# Tuning a minibinder against a DUF302 domain-containing protein

The target is a DUF302 domain-containing protein from an unclassified Alteromonas.

Target sequence: MATPTSQDQDTNSRSNGSRIPSHPSTVKCPAVFEQITIVDNAKLCQAFNKNSTAVMVYHSSSSPSELLAVYRAAHPSLHLHPAINDRNFLSSNDKSTRIIISPDSNGSQIDILVTSPQK

Starting binder: LSKSEAKELVRKAIKLSKKENGLYEIDGNLIYIHYVKGKPTAAFVLSEKTKEFYIVVIDGDNIKVYKEKDIFQ

Computed backbone of the complex, before any changes:
Amino acid sequence: MATPTSQDQDTNSRSNGSRIPSHPSTVKCPAVFEQITIVDNAKLCQAFNKNSTAVMVYHSSSSPSELLAVYRAAHPSLHLHPAINDRNFLSSNDKSTRIIISPDSNGSQIDILVTSPQK
Amino acid sequence: LSKSEAKELVRKAIKLSKKENGLYEIDGNLIYIHYVKGKPTAAFVLSEKTKEFYIVVIDGDNIKVYKEKDIFQ
Repeated sequence: MATPTSQDQDTNSRSNGSRIPSHPSTVKCPAVFEQITIVDNAKLCQAFNKNSTAVMVYHSSSSPSELLAVYRAAHPSLHLHPAINDRNFLSSNDKSTRIIISPDSNGSQIDILVTSPQK
Repeated sequence: LSKSEAKELVRKAIKLSKKENGLYEIDGNLIYIHYVKGKPTAAFVLSEKTKEFYIVVIDGDNIKVYKEKDIFQ
């Protein structure tokens, strides 16, 4: 049986809808998530799609400053906010897209949240 | 959603997380918990209803919550 509740996007061409109960599924790291760049050395990609929000979370061995440079170059329209506790925060003007870059062990955690206001 | 409510949501998600990264929906809020070496270190809270967003820093029992709007200062 196709698993329509699991990995809405990943099994839909299986993009059979899936509802991740309490945890996002570990997924293959894509090159692009909701039109937002995923770095080549991304790993531990986890995806969640709930209501109007799609979320990608991943780890990279690149430093937070390296990743900030990547996202600012790839998406120059995003606004950079002042850092909080060494976390870098980017958002689109309409708040539909948020990217958060946090120090994590020997690299960075990257969170990409894309919310559609009219799903 | 107040900062104290966001903190409580993070505590609930930590109990659910079984010491691993995870995204949770609790009472119409999305909560992500991030672990390093078996310890929670950060969280994010998004209220789907109001679209308010919170950045949460966790250091042991010390949980600090920041509202996205306060980041602009």

Every structure and binding verdict here came from computation rather than experiment.

## Trial 1: Tyr66→Gln

Tyr66→Gln presumably left the binder on par with the baseline, the best design so far. In the binder's fifth strand, Tyr66 had rested against target Ile84, which glutamine only grazed. The ring's hydrophobic contact apparently contributed little. Tyrosine stayed.

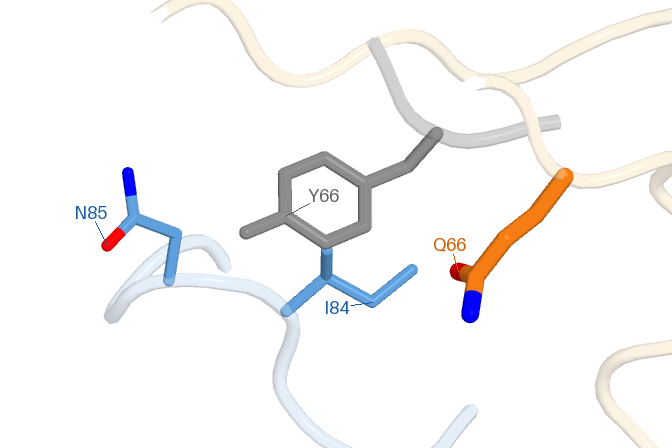
Tyr66→Gln near target Ile84 and Asn85, with the old side chain gray, the new one orange and target residues blue. These views use one predicted model apiece and draw its polar contacts as dashes; the text follows the consensus of the predictions, so the two can differ.

## Trial 2: Tyr66→Lys

With Tyr66→Lys, binding would probably be unaffected. Lysine made no lasting target contact, while binder Val57 picked up target Ile84, possibly compensating. Position 66 had now tolerated two polar replacements, but neither was kept.

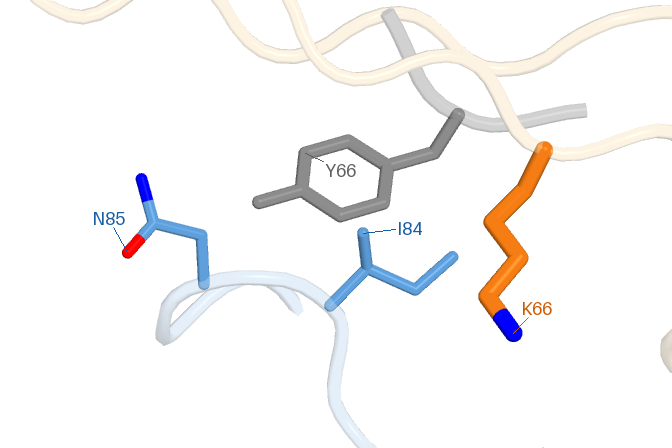
Tyr66→Lys with target Ile84 and Asn85.

## Trial 3: Leu30→Asn/Glu68→Phe

The predicted call on Leu30→Asn/Glu68→Phe was reduced binding, and the pair was dropped. Binder Leu30, in the second strand, had leaned on target Lys50 and Thr53. Binder Glu68, in the second helix, had touched target Lys95 and formed a salt bridge with Arg98. The variant could not be placed reliably on the target. Losing either the hydrophobic side chain or the acid might have been responsible.

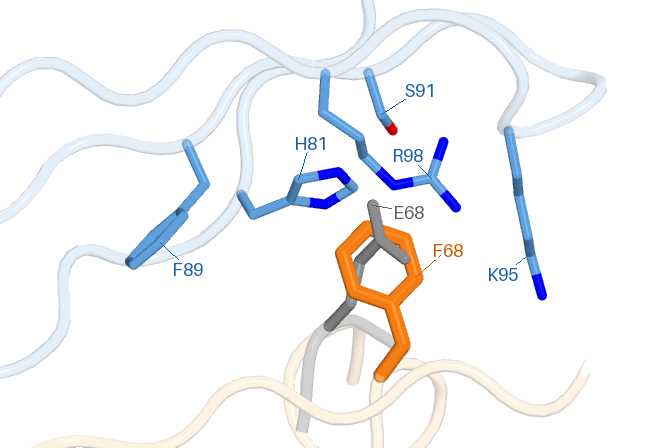
Glu68→Phe with target His81, Phe89, Ser91, Lys95 and Arg98.

## Trial 4: Leu30→Met/Lys51→Leu/Glu68→Tyr

Leu30→Met/Lys51→Leu/Glu68→Tyr gave a predicted affinity loss and was discarded. Again, no trustworthy binding arrangement emerged. Methionine kept position 30 hydrophobic, and binder Lys51, in the fourth strand, had only brushed target Ser52. Tyrosine lacked the charge to pair with target Arg98, a plausible cause, though the substitutions could not be separated.

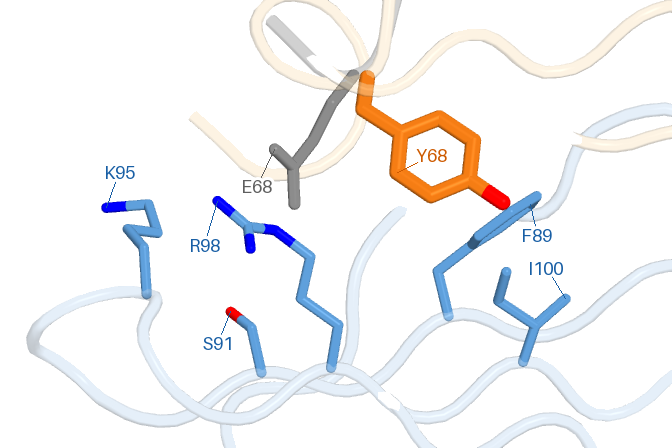
Glu68→Tyr with target Phe89, Ser91, Lys95, Arg98 and Ile100.

## Trial 5: Phe72→Leu

Introduced into the baseline, Phe72→Leu produced a modelled gain in binding and was carried forward. In the binder's second helix, phenylalanine had contacted target His81 and Lys95, whereas leucine retained only His81. The contacts did not explain the gain, although a smaller hydrophobic side chain may have let the helix settle more comfortably.

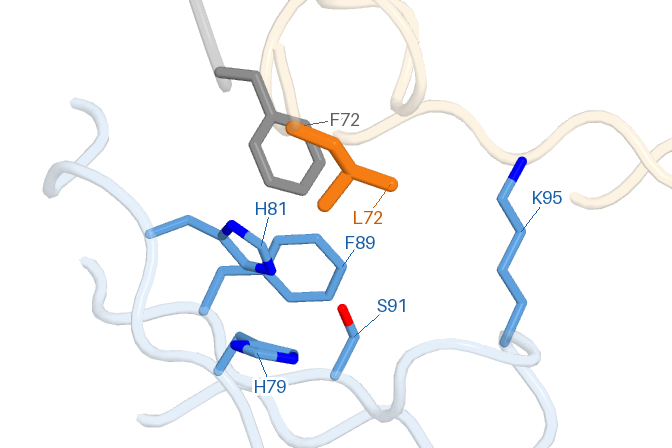
Phe72→Leu with target His79, His81, Phe89, Ser91 and Lys95.

## Trial 6: Glu68→Lys

Glu68→Lys presumably made the binder far inferior to the baseline, so glutamate stayed. It had lain against target Phe89 and Lys95 while pairing with Arg98. With lysine, the binder's placement became uncertain. Reversing the charge beside two basic residues likely turned attraction into repulsion, and the missing acid could also account for trials 3 and 4.

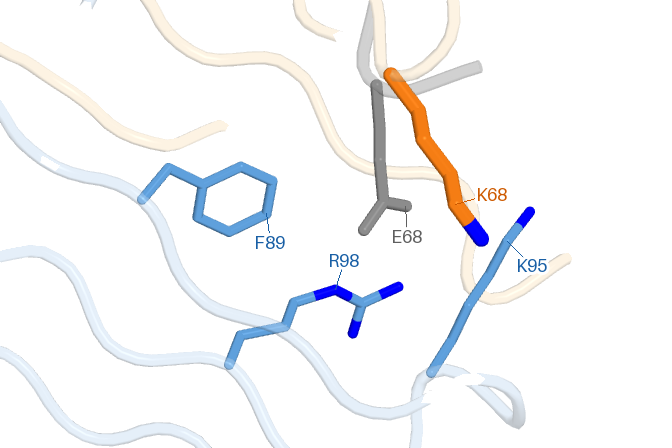
Glu68→Lys, overlaid on the earlier design's pose, with target Phe89, Lys95 and Arg98.

## Trial 7: His34→Ile/Val36→Ile

With His34→Ile/Val36→Ile, binding would probably improve, and both substitutions joined the baseline. Along the binder's second strand, position 34 traded target Gln109 for Asp111, and position 36 went from skimming target Asp104 and Ser105 to resting on Asp104.

The binder also shifted. Its Leu23 reached target Asn49 and Lys50, its Tyr32 moved from target Val57 to Val55, and its Glu25 lost a salt bridge to Lys50. Isoleucines suit strands and may have seated this one better, but neither could be credited alone.

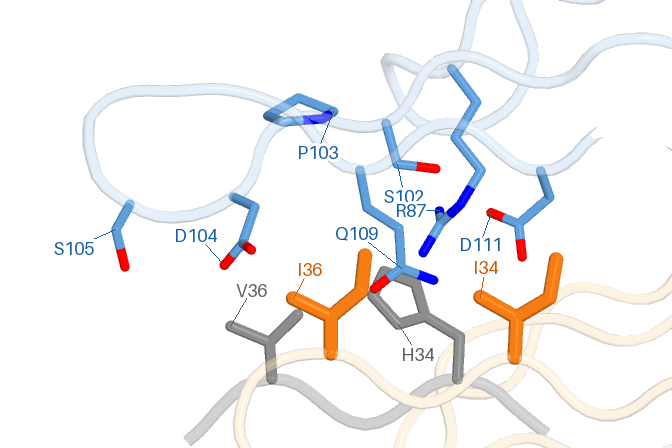
His34→Ile/Val36→Ile with target Arg87, Ser102, Asp104, Gln109 and Asp111.

## Trial 8: Ala42→Met/Phe53→Met/Gln73→Asn

For Ala42→Met/Phe53→Met/Gln73→Asn, the prediction was enhanced binding, and all three were adopted. Binder Met42, in the third strand, preserved the contact with target Arg87, and Met53, in the fourth, preserved that with Arg98. Flexible methionines can lie along an arginine's hydrocarbon stem. At the binder's tail, Asn73 gave up glutamine's contacts with target His79 and Pro82, including a backbone hydrogen bond, and only grazed His81.

Elsewhere, binder Ile34, Phe44 and Ile55 gained target Ile100, Phe89 and Ile84, respectively, while other contacts with Ile84 and Phe89 lapsed. This hydrophobic repacking may have been the shared benefit.

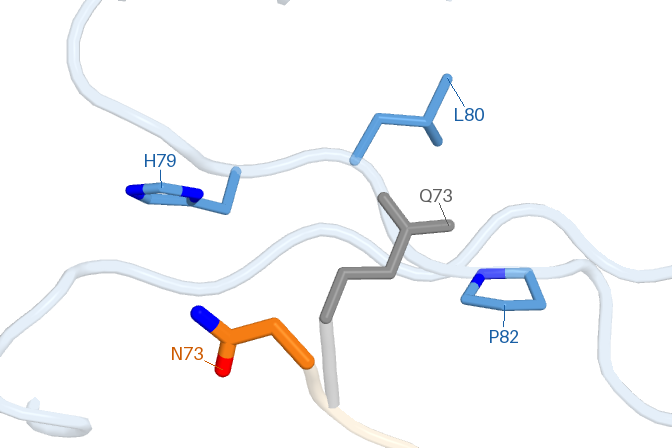
Gln73→Asn with target His79, Leu80 and Pro82.

## Trial 9: Leu30→Ile

Leu30→Ile brought a large predicted affinity loss and was rejected. Leucine had nestled against target Lys50 and Asn51, whereas isoleucine made only a backbone hydrogen bond to Asn51. The binder moved, gaining some contacts but pulling its Leu23 off target Phe48 and Asn49. Since the two side chains are isomers, shape probably mattered here as well as hydrophobicity.

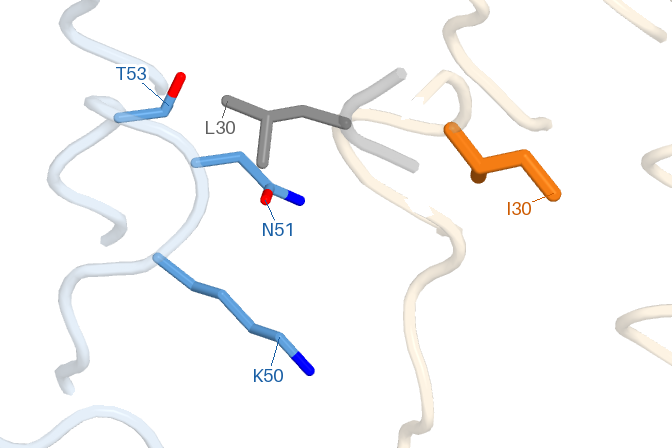
Leu30→Ile with target Lys50, Asn51 and Thr53.

## Trial 10: Glu48→Thr/Met53→Ile/Leu72→Trp

Added to the baseline, Glu48→Thr/Met53→Ile/Leu72→Trp produced a computed loss in binding and was set aside. In a binder loop, the shorter Thr48 lost glutamate's hydrogen bond to target Asn51, and binder Ile53 scarcely reached target Arg98. Tryptophan added target Ser91 and Arg98 to leucine's contacts with His81 and Phe89. Its wider reach either failed to offset those losses or crowded the site.

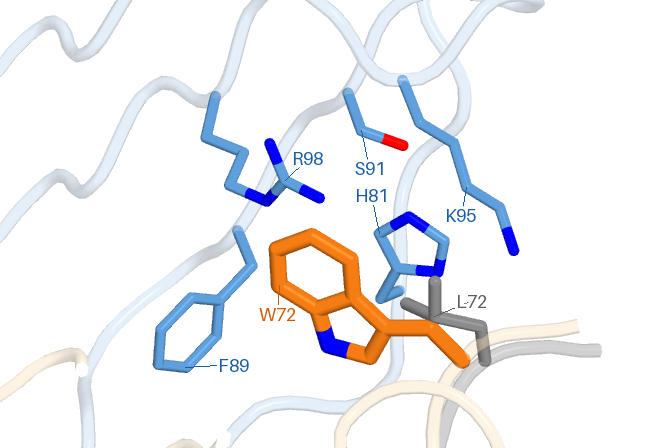
Leu72→Trp with target His81, Phe89, Ser91, Lys95 and Arg98.

## Trial 11: Met53→Lys

Met53→Lys presumably left binding level with the baseline, and methionine was retained. Instead of lying against target Arg98, lysine brought a like charge near it and hydrogen-bonded to the backbone of target Lys95. These effects may have cancelled. Binder Glu48 also lost its bond to target Asn51, while binder Ile36 gained target Ser102.

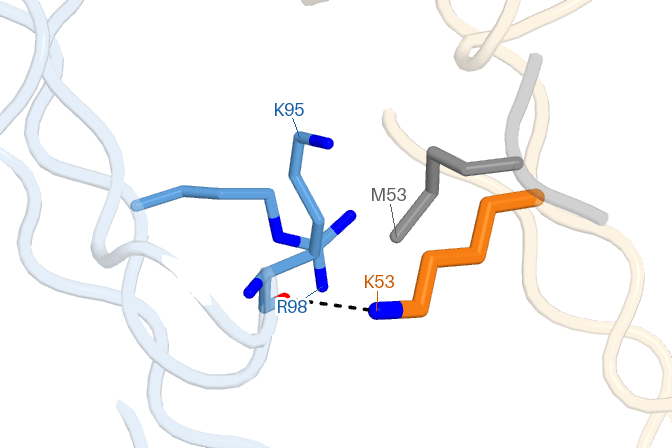
Met53→Lys with target Lys95 and Arg98.

## Trial 12: Ser47→Asp

With Ser47→Asp, binding would probably be improved, so aspartate entered the baseline. Neither residue at this third-strand position touched the target consistently, leaving no direct explanation. The effect may have been indirect: binder Thr41 gained target Arg87, Met42 gained target Ile100, and Phe44 exchanged target Phe89 for Arg98, although binder Leu30 lost target Asn51.

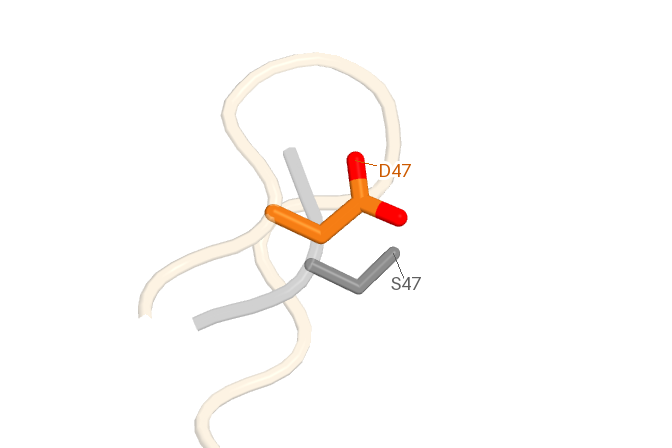
Ser47→Asp, with no target residue close enough to be drawn.

## Trial 13: Ile34→Phe

The predicted verdict on Ile34→Phe was enhanced binding, and it was kept. Both side chains contacted target Ile100 and Asp111, but the broad ring plausibly covered that strand surface more fully. Binder Asn21 switched its hydrogen bond from target Asp111 to Gln46, and binder Leu23 and Ile71 gained target Val55 and Phe89, respectively.

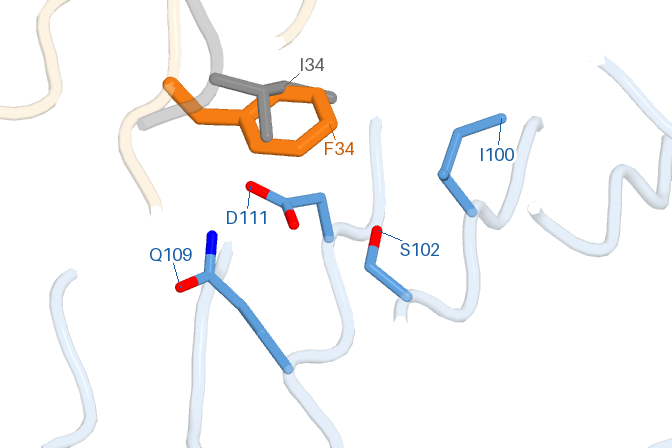
Ile34→Phe with target Ile100, Ser102, Gln109 and Asp111.

## Trial 14: Glu48→Arg

Glu48→Arg led to a steep predicted affinity loss and was dropped. Glutamate had touched and hydrogen-bonded to target Asn51, whereas arginine found no steady partner. Binder Asn21 and Ile71 also lost their new contacts. Because the Asn51 bond had vanished harmlessly in trial 11, its loss was probably only part of the cause, and the charge reversal may have added to it.

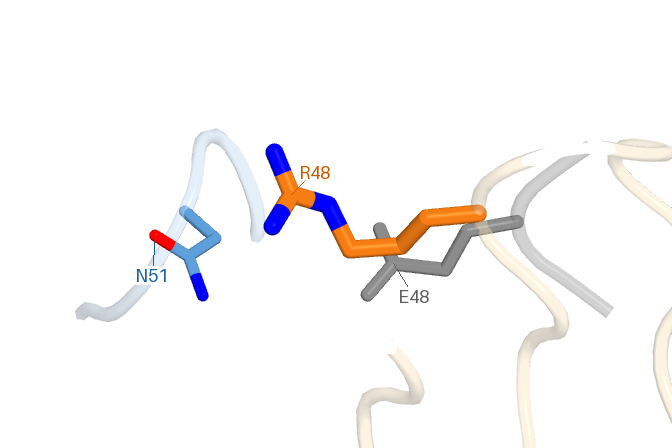
Glu48→Arg with target Asn51.

## Trial 15: Phe44→Arg

Placed in the baseline, Phe44→Arg produced a large modelled loss in binding, so phenylalanine remained. From the binder's third strand, the ring had covered target Ile100 and Leu113. Arginine still reached both, but also pressed against target Arg98. A charge on a hydrophobic patch, next to another positive charge, likely cost more than the added contact returned.

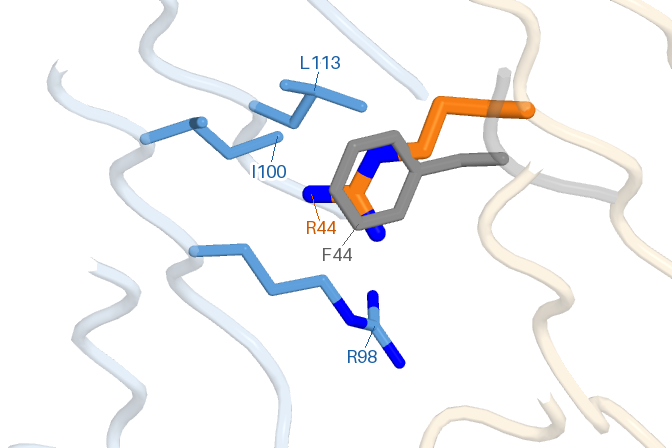
Phe44→Arg with target Arg98, Ile100 and Leu113.

## Trial 16: Ile55→Phe/Glu68→Ala

Ile55→Phe/Glu68→Ala presumably made the binder much inferior to the baseline, and the pair was rejected. In the binder's fourth strand, Phe55 kept isoleucine's partners, target Ile84 and Phe89. Binder Ala68 lost both the contact with Phe89 and the salt bridge to target Arg98. The missing acid fitted the earlier results at position 68, though crowding by the new ring could not be excluded.

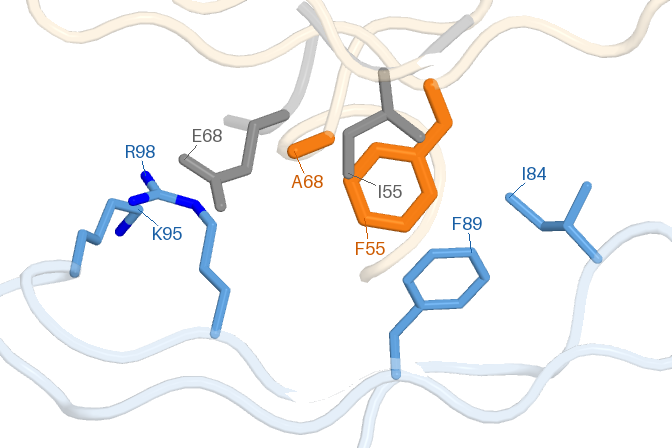
Ile55→Phe/Glu68→Ala with target Ile84, Phe89, Lys95 and Arg98.

## What the predictions favored

The best design came from trial 13 and carried His34→Phe/Val36→Ile/Ala42→Met/Ser47→Asp/Phe53→Met/Phe72→Leu/Gln73→Asn. It had a confidently modelled interface and was predicted to bind far better than the starting binder.

Final binder: LSKSEAKELVRKAIKLSKKENGLYEIDGNLIYIFYIKGKPTMAFVLDEKTKEMYIVVIDGDNIKVYKEKDILN

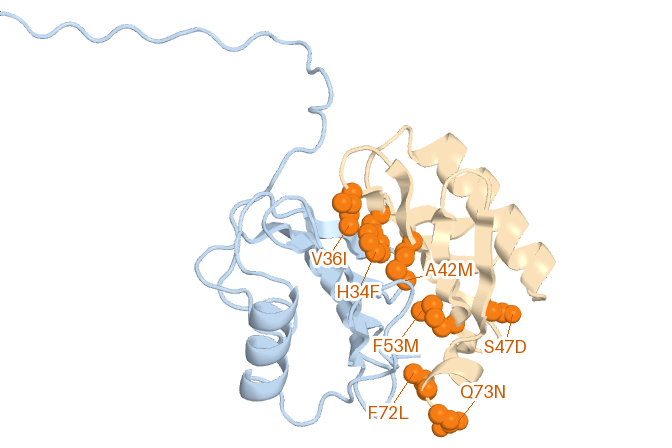
The final complex, with the target pale blue, the binder pale orange and side chains that differ from the start as orange spheres.

The predictions favored hydrophobic cover over the target's strands. Binder Phe34 and Phe44 shared target Ile100, with Phe44 also reaching Leu113, while binder Leu23 and Tyr32 covered target Phe48 and Val55. Binder Ile55 and Ile71 met target Ile84 and Phe89, and leucine was preferred at binder position 30, against target Lys50 and Thr53, and at 72, against His81. Ile36, Met42 and Met53 belonged to favorable combinations but were not isolated.

Acids were favored at three binder positions: Glu68 paired with target Arg98, Glu48 bonded to target Asn51, and Asp47 helped without direct contact. Positions 66 and 53 offered some latitude. The changes to avoid were a positive charge at binder position 44, 48 or 68, isoleucine at 30, and probably any removal of the acid facing target Arg98.